# Mutating a minibinder against a YbaB/EbfC family protein

The starting design was an 89-residue minibinder that sat with two helices against its target, a YbaB/EbfC DNA-binding family protein from Actinocatenispora. Every structure and binding change described here came from computer modelling of the interface, with nothing measured.

Target sequence: MPATTDHERAAGAPPREIDETWIEEAVTHYRQLERRRAELADRVAHADVTIRSGDGLVEIVVGADGAFHDVRIADAALRTLTARDLSRTVLGACQQARTAADWARQKLAEQEFGTEPFGPRG

Starting binder: SPERIAAKKDFLRRAILILMNARKSDASRETLFRLAAAAVLLVYRRGGGIAELEIEFDAPEPGEEDDPEDEAEYRRVRDELSATIPPEQ

Computed backbone of the complex, before any changes:
């Protein structure tokens, strides 16, 4: 049985009727969304941010997905800072790195899906 | 002793990466980060095992570095690091 002329429905308009053409378009739309979500996840996984502490003694590389990739500590940090000052510097840098990663993920999601972030990643 | 400094930096890097990637509680993570950095420095200062390393850092006598708050902090981080060592790659 040939289907009706539902192939001419406007893309993106919510259909009020479900038929074989509507289902095919919904599957195609779902596949497109799935592809875009995969592309976003790939961009997030490859987007690194580098944060330096205010004194320049600690650097942190973090992915937009929140994973910490590297921590670099200058030799001078071990010689000139107390344990408490180094701890405070590292904690401050880690907090800044998490904030920057969240901003980067949000910006990437905004580029892909407009002003609505795709959602948090763990 | 550039090798000693490099070893301390590598140990600090590994410890911080383990702690930052292990747990999601921000309050607990902030405490662990403070304790990890302090405890790692205290371990290398106090028990590096090499008098030359302590001299190189111009480290105080072992008793002079023993702030009771730092010592308690060190023990807590040591125990937590021992519990969270990642699997071998």
């Amino acid at each position: 049985m040939p289907a009706t002329t539902d192939h001419e429905r406007a893309a993106g308009a919510p259909p009020r009727e479900i038929d074989e053409t509507w289902i095919e378009e919904a599957v195609t739309h779902y596949r497109q969304l799935e592809r875009r979500r995969a592309e976003l996840a790939d961009r997030v996984a490859h987007a690194d941010v580098t944060i330096r502490s205010g004194d320049g003694l600690v650097e942190i590389v973090v992915g937009a997905d929140g994973a910490f990739h590297d921590v670099r500590i200058a030799d001078a940090a071990l010689r000139t800072l107390t344990a408490r000052d180094l701890s405070r510097t590292v904690l401050g840098a880690c907090q800044q790195a998490r904030t920057a990663a969240d901003w980067a993920r949000q910006k990437l999601a905004e580029q892909e899906f407009g002003t609505e972030p795709f959602g948090p990643r763990g | 002793s550039p090798e000693r400094i490099a070893a301390k930096k590598d140990f600090l890097r590994r410890a911080i990466l383990i702690l930052m990637n292990a747990r999601k509680s921000d309050a607990s993570r902030e405490t662990l980060f403070r304790l990890a950095a302090a405890a790692v420095l205290l371990v290398y200062r106090r028990g590096g095992g090499i008098a030359e390393l302590e001299i190189e850092f111009d480290a105080p006598e072992p008793g002079e570095e023993d702030d009771p708050e730092d010592e308690a902090e060190y023990r807590r981080v040591r125990d937590e690091l021992s519990a969270t060592i990642p699997p071998e790659q």

Binder helix 1 followed a target strand and the loop before it (F68 to I73), using L12, I16, L17, M20 and N21, while its K9 formed a salt bridge with target D75. Helix 2 lay along a target helix, with binder F33 against L91 and C94, A37 against S87, and L41 against A83. Binder R29 sat near the target's R98, another positive charge.

## 1. I16V

I16V had no predicted effect on binding to the target. In helix 1, isoleucine had touched target V71 and V90. Valine, one carbon shorter, reached only V71, and binder F33 also came away from target C94. A small hydrophobic residue seemed sufficient here, but the starting design remained the best so far.

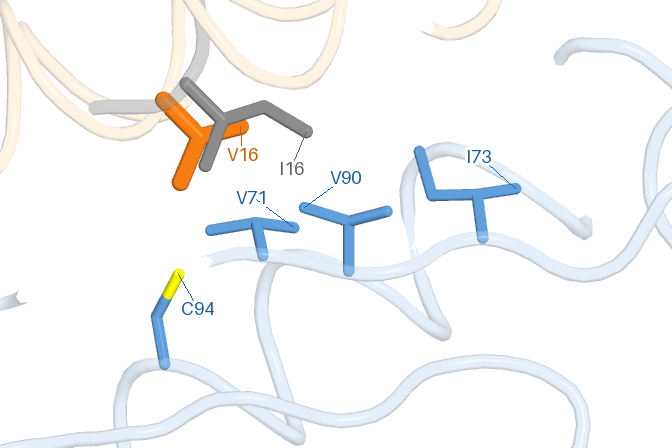
I16V near target V71, I73, V90 and C94, with the old side chain gray, the new one orange and target residues blue. Throughout, dashed lines are the polar contacts of just the one model drawn; the text goes by what most predictions agree on, which may be fewer bonds.

## 2. L17N and F57Y

Together, L17N and F57Y were a probable impairment in the model. L17, in helix 1, had lain across target F68, H69, D70 and V71, whereas F57 was in a loop with no lasting target contact. The variant could not be placed reliably on the target. Putting a polar amide on that packing surface was the likelier cause, though neither mutation was tried alone.

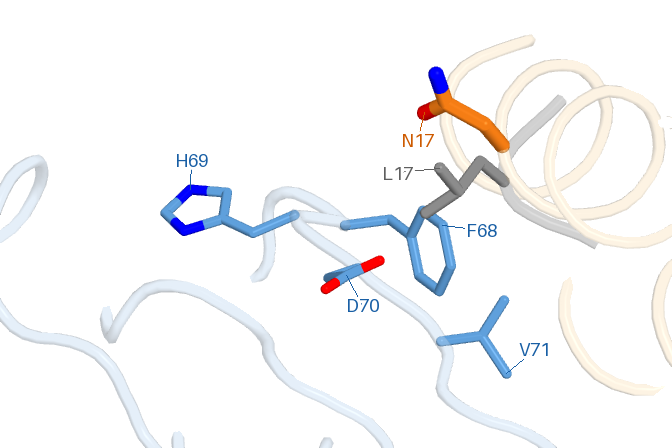
L17N beside target F68, H69, D70 and V71.

## 3. N21D

N21D probably impaired binding, according to the prediction. This helix 1 asparagine had rested against target F68 and hydrogen-bonded to its backbone, and with aspartate the model found no convincing arrangement. Aspartate is nearly the same shape but is charged and lacks the amide NH2, so losing a hydrogen-bond donor was a plausible explanation.

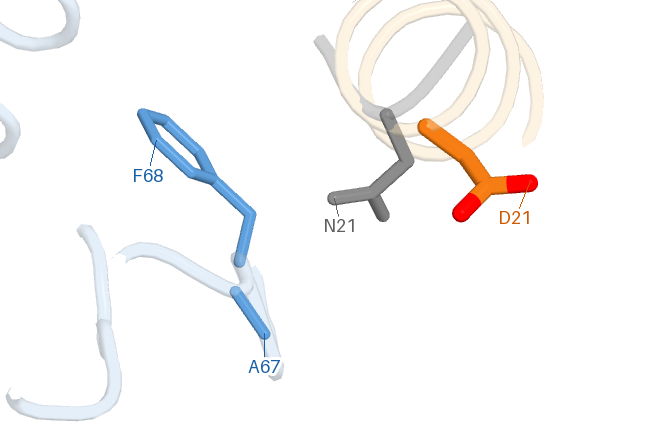
N21D next to target A67 and F68.

## 4. S25D and F33L

On this prediction, S25D with F33L would make binding stronger. Loop position 25 had no consistent target contact as either residue. In helix 2, F33 had leaned on target L91 and C94, while leucine only grazed L91. The binder shifted, bringing its I5 against target R79 and its K9 against I73.

Removing the bulky ring may have let the helices settle differently, but the credit could not be divided between the mutations. Both were carried forward in the new best design so far.

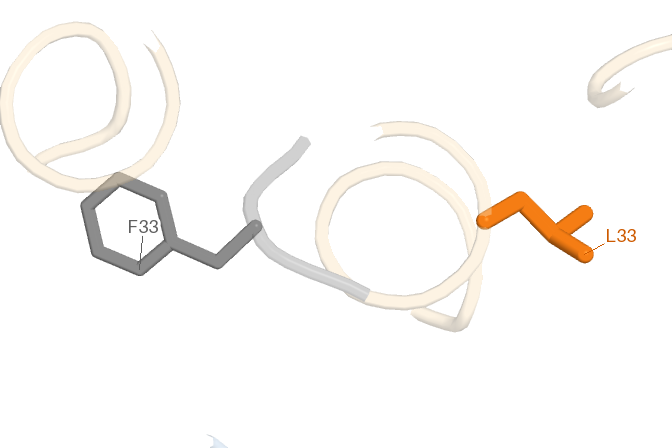
F33L, with the old binder laid onto the new pose and no target residue close enough to draw.

## 5. M20H

The predicted call for M20H was reduced binding. From helix 1, methionine had reached target F68, C94 and R98, and the histidine variant had no dependable placement. A flexible, nonpolar chain presumably fitted between the target's loop and helix better than a rigid, polar ring. M20 stayed.

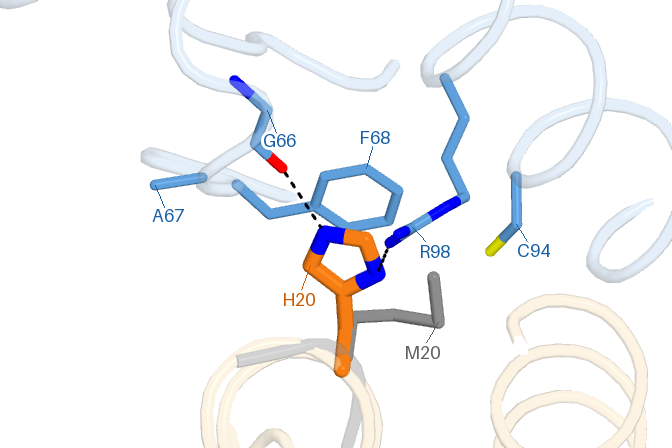
M20H among target G66, A67, F68, C94 and R98.

## 6. I16V and D26E

After I16V and D26E, the modelled binder likely bound as before. Valine again kept target V71 and lost V90. In helix 2, D26 had formed a salt bridge with target R98, which the longer glutamate did not maintain, and the binder moved somewhat. Neither lost contact appeared essential, and the pair was not kept.

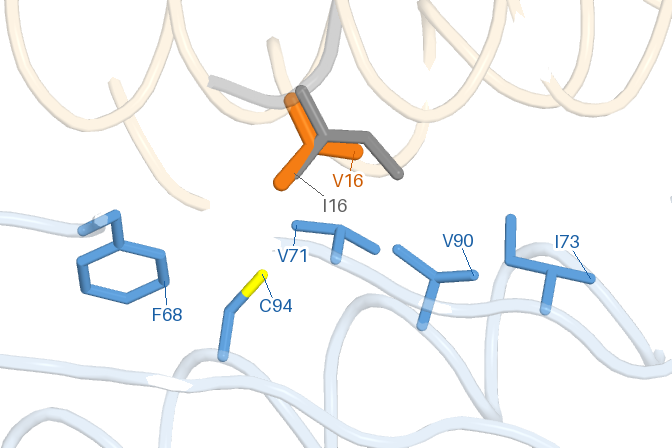
I16V surrounded by target F68, V71, I73, V90 and C94.

## 7. K9E

K9E was predicted to be strongly unfavorable. The helix 1 lysine had laid its chain against target I73, D75 and L78 and paired its charge with D75. With glutamate, no credible complex emerged. The reversal removed the salt bridge and would have placed two carboxylates together, which probably accounted for much of the drop.

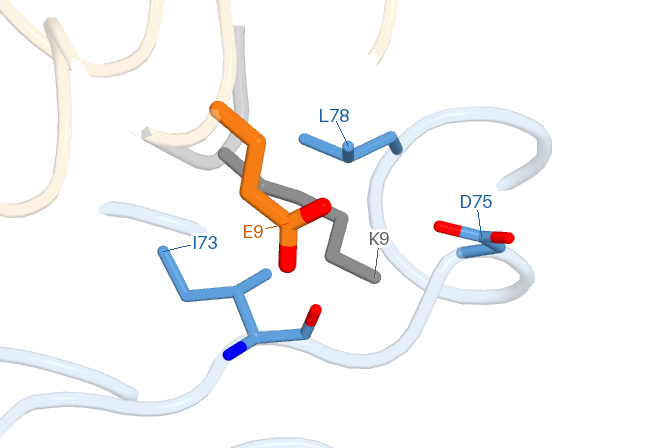
K9E near target I73, D75 and L78.

## 8. N21Y and V40M

N21Y with V40M came out as a probable large impairment, with no trustworthy model of the complex. Tyrosine replaced the helix 1 amide that had bonded to the backbone of target F68. In helix 2, methionine replaced a valine that had only brushed target A83 and S87. Either larger side chain could have crowded the interface. The earlier N21D result made position 21 a suspect without clearing V40M.

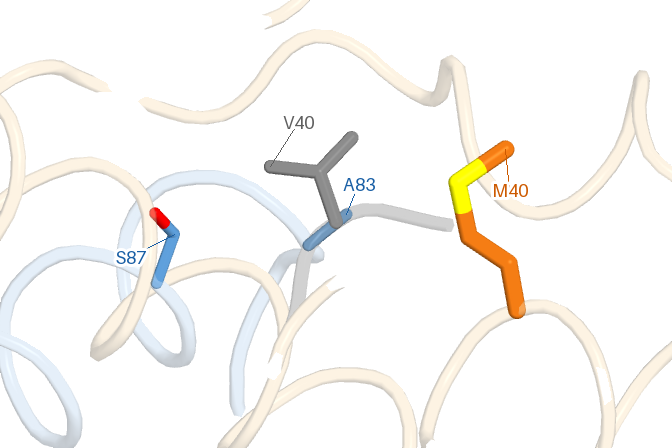
V40M near target A83 and S87, with the variant laid onto the earlier design's pose.

## 9. D10E

D10E probably made no difference to predicted binding. Although next to K9 in helix 1, this position made no regular contact with the target before or after. The mutation preserved the charge and added only a methylene, so there was little for the interface to respond to. It was not adopted.

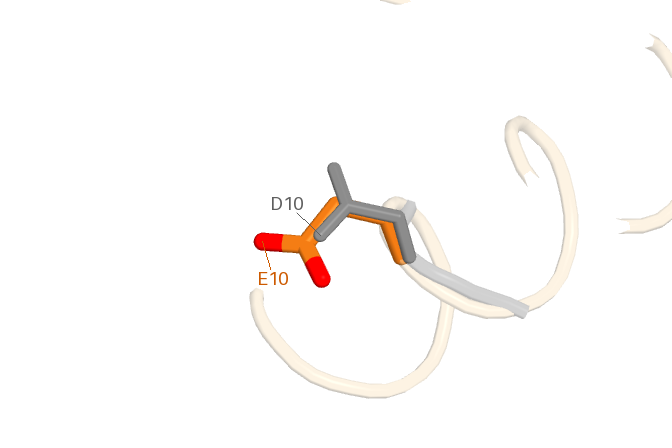
D10E, with no target residue near enough to draw.

## 10. L32I and E61P

On this prediction, L32I with E61P would leave binding about the same. L32 in helix 2 had contacted target L91 and Q95, while isoleucine just skimmed L91 and R98. Loop position 61 stayed clear of the interface as either glutamate or proline. Close packing at 32 thus appeared dispensable, and the best design so far was unchanged.

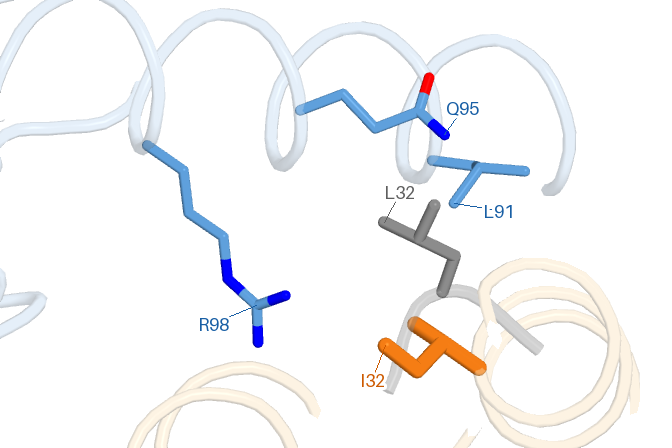
L32I facing target L91, Q95 and R98.

## 11. E64R

For E64R, the predicted call was no change in binding. Neither glutamate nor arginine at this loop position engaged the target consistently. Unlike K9E, this charge reversal had no partner to disturb, which probably explained its tolerance. It was set aside too.

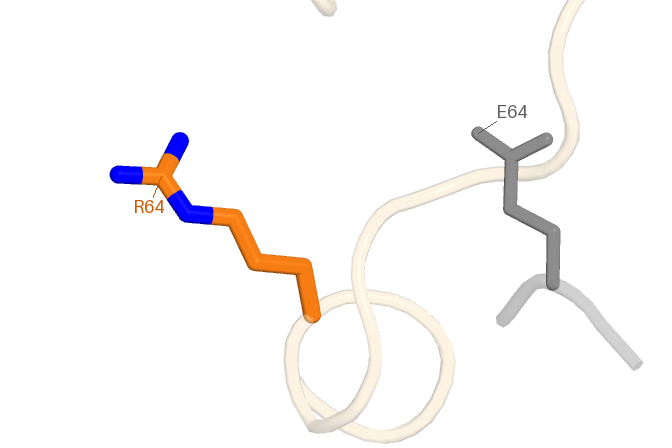
E64R, with the old binder laid onto the new pose and no target residue within drawing range.

## 12. R13Q and A27K

After R13Q and A27K, binding was expected to stay much as it was. In helix 1, R13 had touched target V71. Glutamine extended this to R72 and I73 and hydrogen-bonded to the I73 backbone, while position 27 in helix 2 remained out of steady contact.

As the binder shifted, its E30 met target L91 and its I5 left R79. The added contacts brought no net predicted gain, and neither mutation was kept.

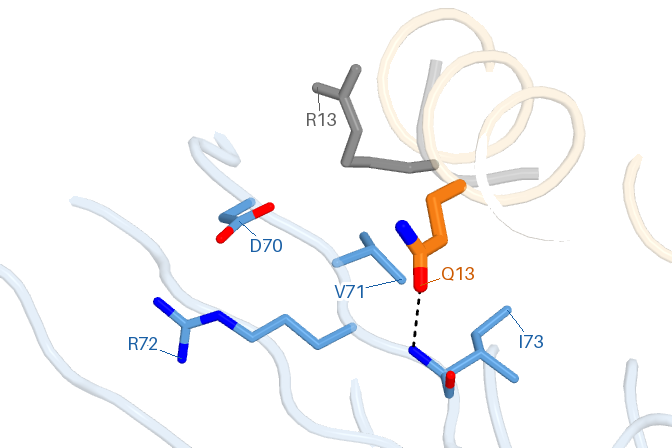
R13Q along target D70, V71, R72 and I73.

## 13. K9Y and N21S

The combination of K9Y and N21S was strongly unfavorable in the prediction, and its position on the target was left uncertain. Both ends of the helix 1 contact patch changed at once. Tyrosine could not supply the lysine's salt bridge to target D75, and serine was perhaps too short to reach the F68 backbone as asparagine had. This fitted the earlier losses at both positions, though each mutation's share was unknown.

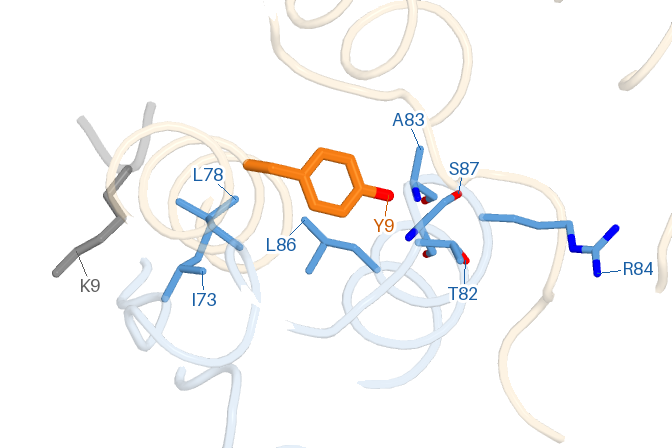
K9Y near target I73, L78, A83 and L86, with the variant laid onto the earlier design's pose.

## 14. L12W

L12W was a probable impairment in the model. Leucine in helix 1 had met target I73, and tryptophan reached further to include L86 and V90. However, the binder moved and its K9 lost its packing against I73. The large indole may have won its contacts at the expense of the surrounding fit, so L12 was retained.

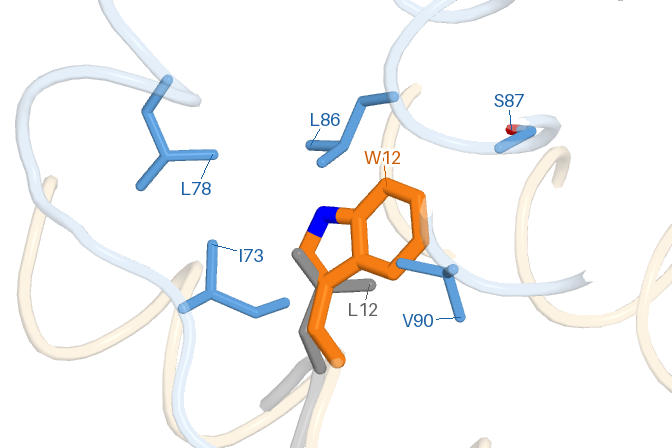
L12W among target I73, L78, L86, S87 and V90.

## 15. L35Q

L35Q probably improved binding, and by a large predicted margin. Leucine in helix 2 had touched target C94, whereas glutamine made no persistent target contact. The binder repositioned, so that its K9 hydrogen-bonded to the backbone of target I73, its E30 met L91 and its L33 met S87. Binder I5 let go of target R79, and K9 let go of L78.

The glutamine's own contacts did not explain the gain. Perhaps removing the leucine favored a better seating of both helices. L35Q joined S25D and F33L in the new best design so far.

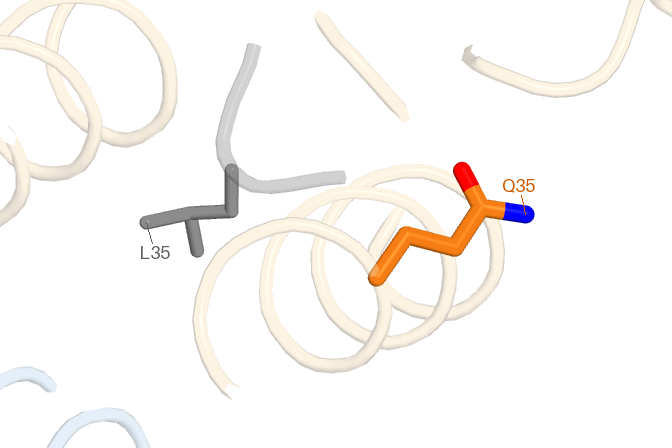
L35Q, with the old binder laid onto the new pose and no target residue close enough to show.

## 16. R29I and Y44L

On this prediction, R29I with Y44L would make binding weaker. Both were in helix 2. Isoleucine removed the positive charge near target R98 but found no contact of its own. Y44 had covered target L78 and R79, and leucine kept only L78, which binder K9 also touched again.

Losing the ring's reach may have outweighed any relief from repulsion, or R29 may have been useful in another way. The pair could not distinguish these possibilities and was dropped.

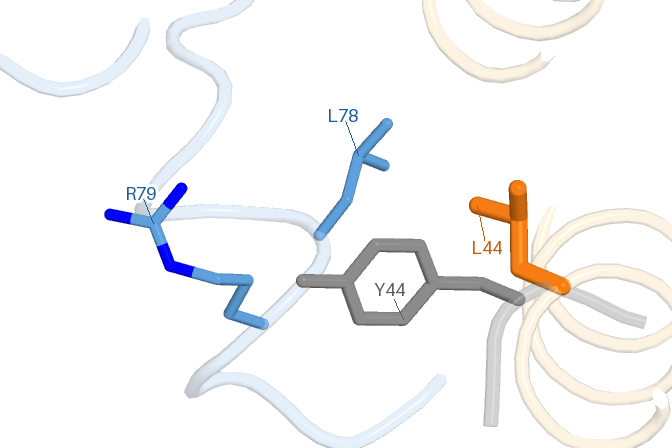
Y44L beside target L78 and R79.

## What the predictions favored for this target

The overall best design was variant 15, carrying S25D, F33L and L35Q. It had a confidently modelled interface and was predicted to bind far better than the start.

Final binder: SPERIAAKKDFLRRAILILMNARKDDASRETLLRQAAAAVLLVYRRGGGIAELEIEFDAPEPGEEDDPEDEAEYRRVRDELSATIPPEQ

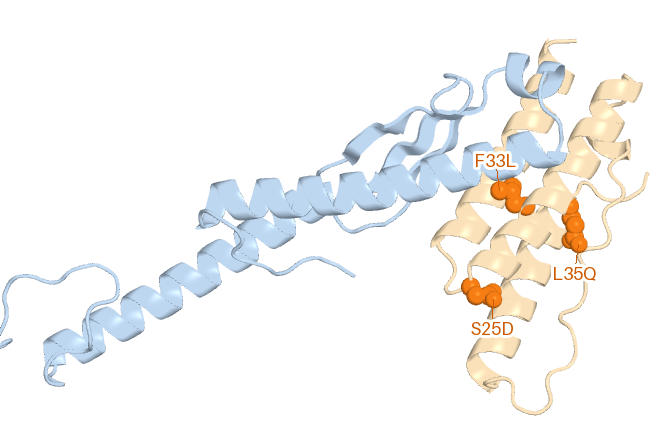
The whole final complex, with the target pale blue, the binder pale orange and the side chains that differ from the start shown as orange spheres.

Along binder helix 1, the predictions favored a lysine at 9, pairing with target D75 and the I73 backbone, and an asparagine at 21, bonding to the F68 backbone. Between them, they favored medium-sized hydrophobic residues: L12 on target I73, isoleucine or valine at 16 on V71, L17 across F68 to V71, and a flexible M20 against F68 and C94. Binder R13 ended up in a salt bridge with target D70, although glutamine had been tolerated there in an earlier pair.

Along helix 2, the favored design had L33 against target S87, V90 and L91, with E30 also touching L91. A small A37 met A83 and L86, L41 met L78, T82 and A83, and the aromatic Y44 covered L78 and R79. Of these, 30, 37 and 41 were never varied, and 33 and 44 changed only in pairs. Position 35 did much better as a polar glutamine off the interface than as a leucine on target C94.

The predictions argued against an acid at 9 or 21, histidine at 20, tryptophan at 12 and, less certainly, a polar residue at 17. They favored preserving the polar anchors and moderate hydrophobic side chains of helix 1 over adding bulk to gain contacts.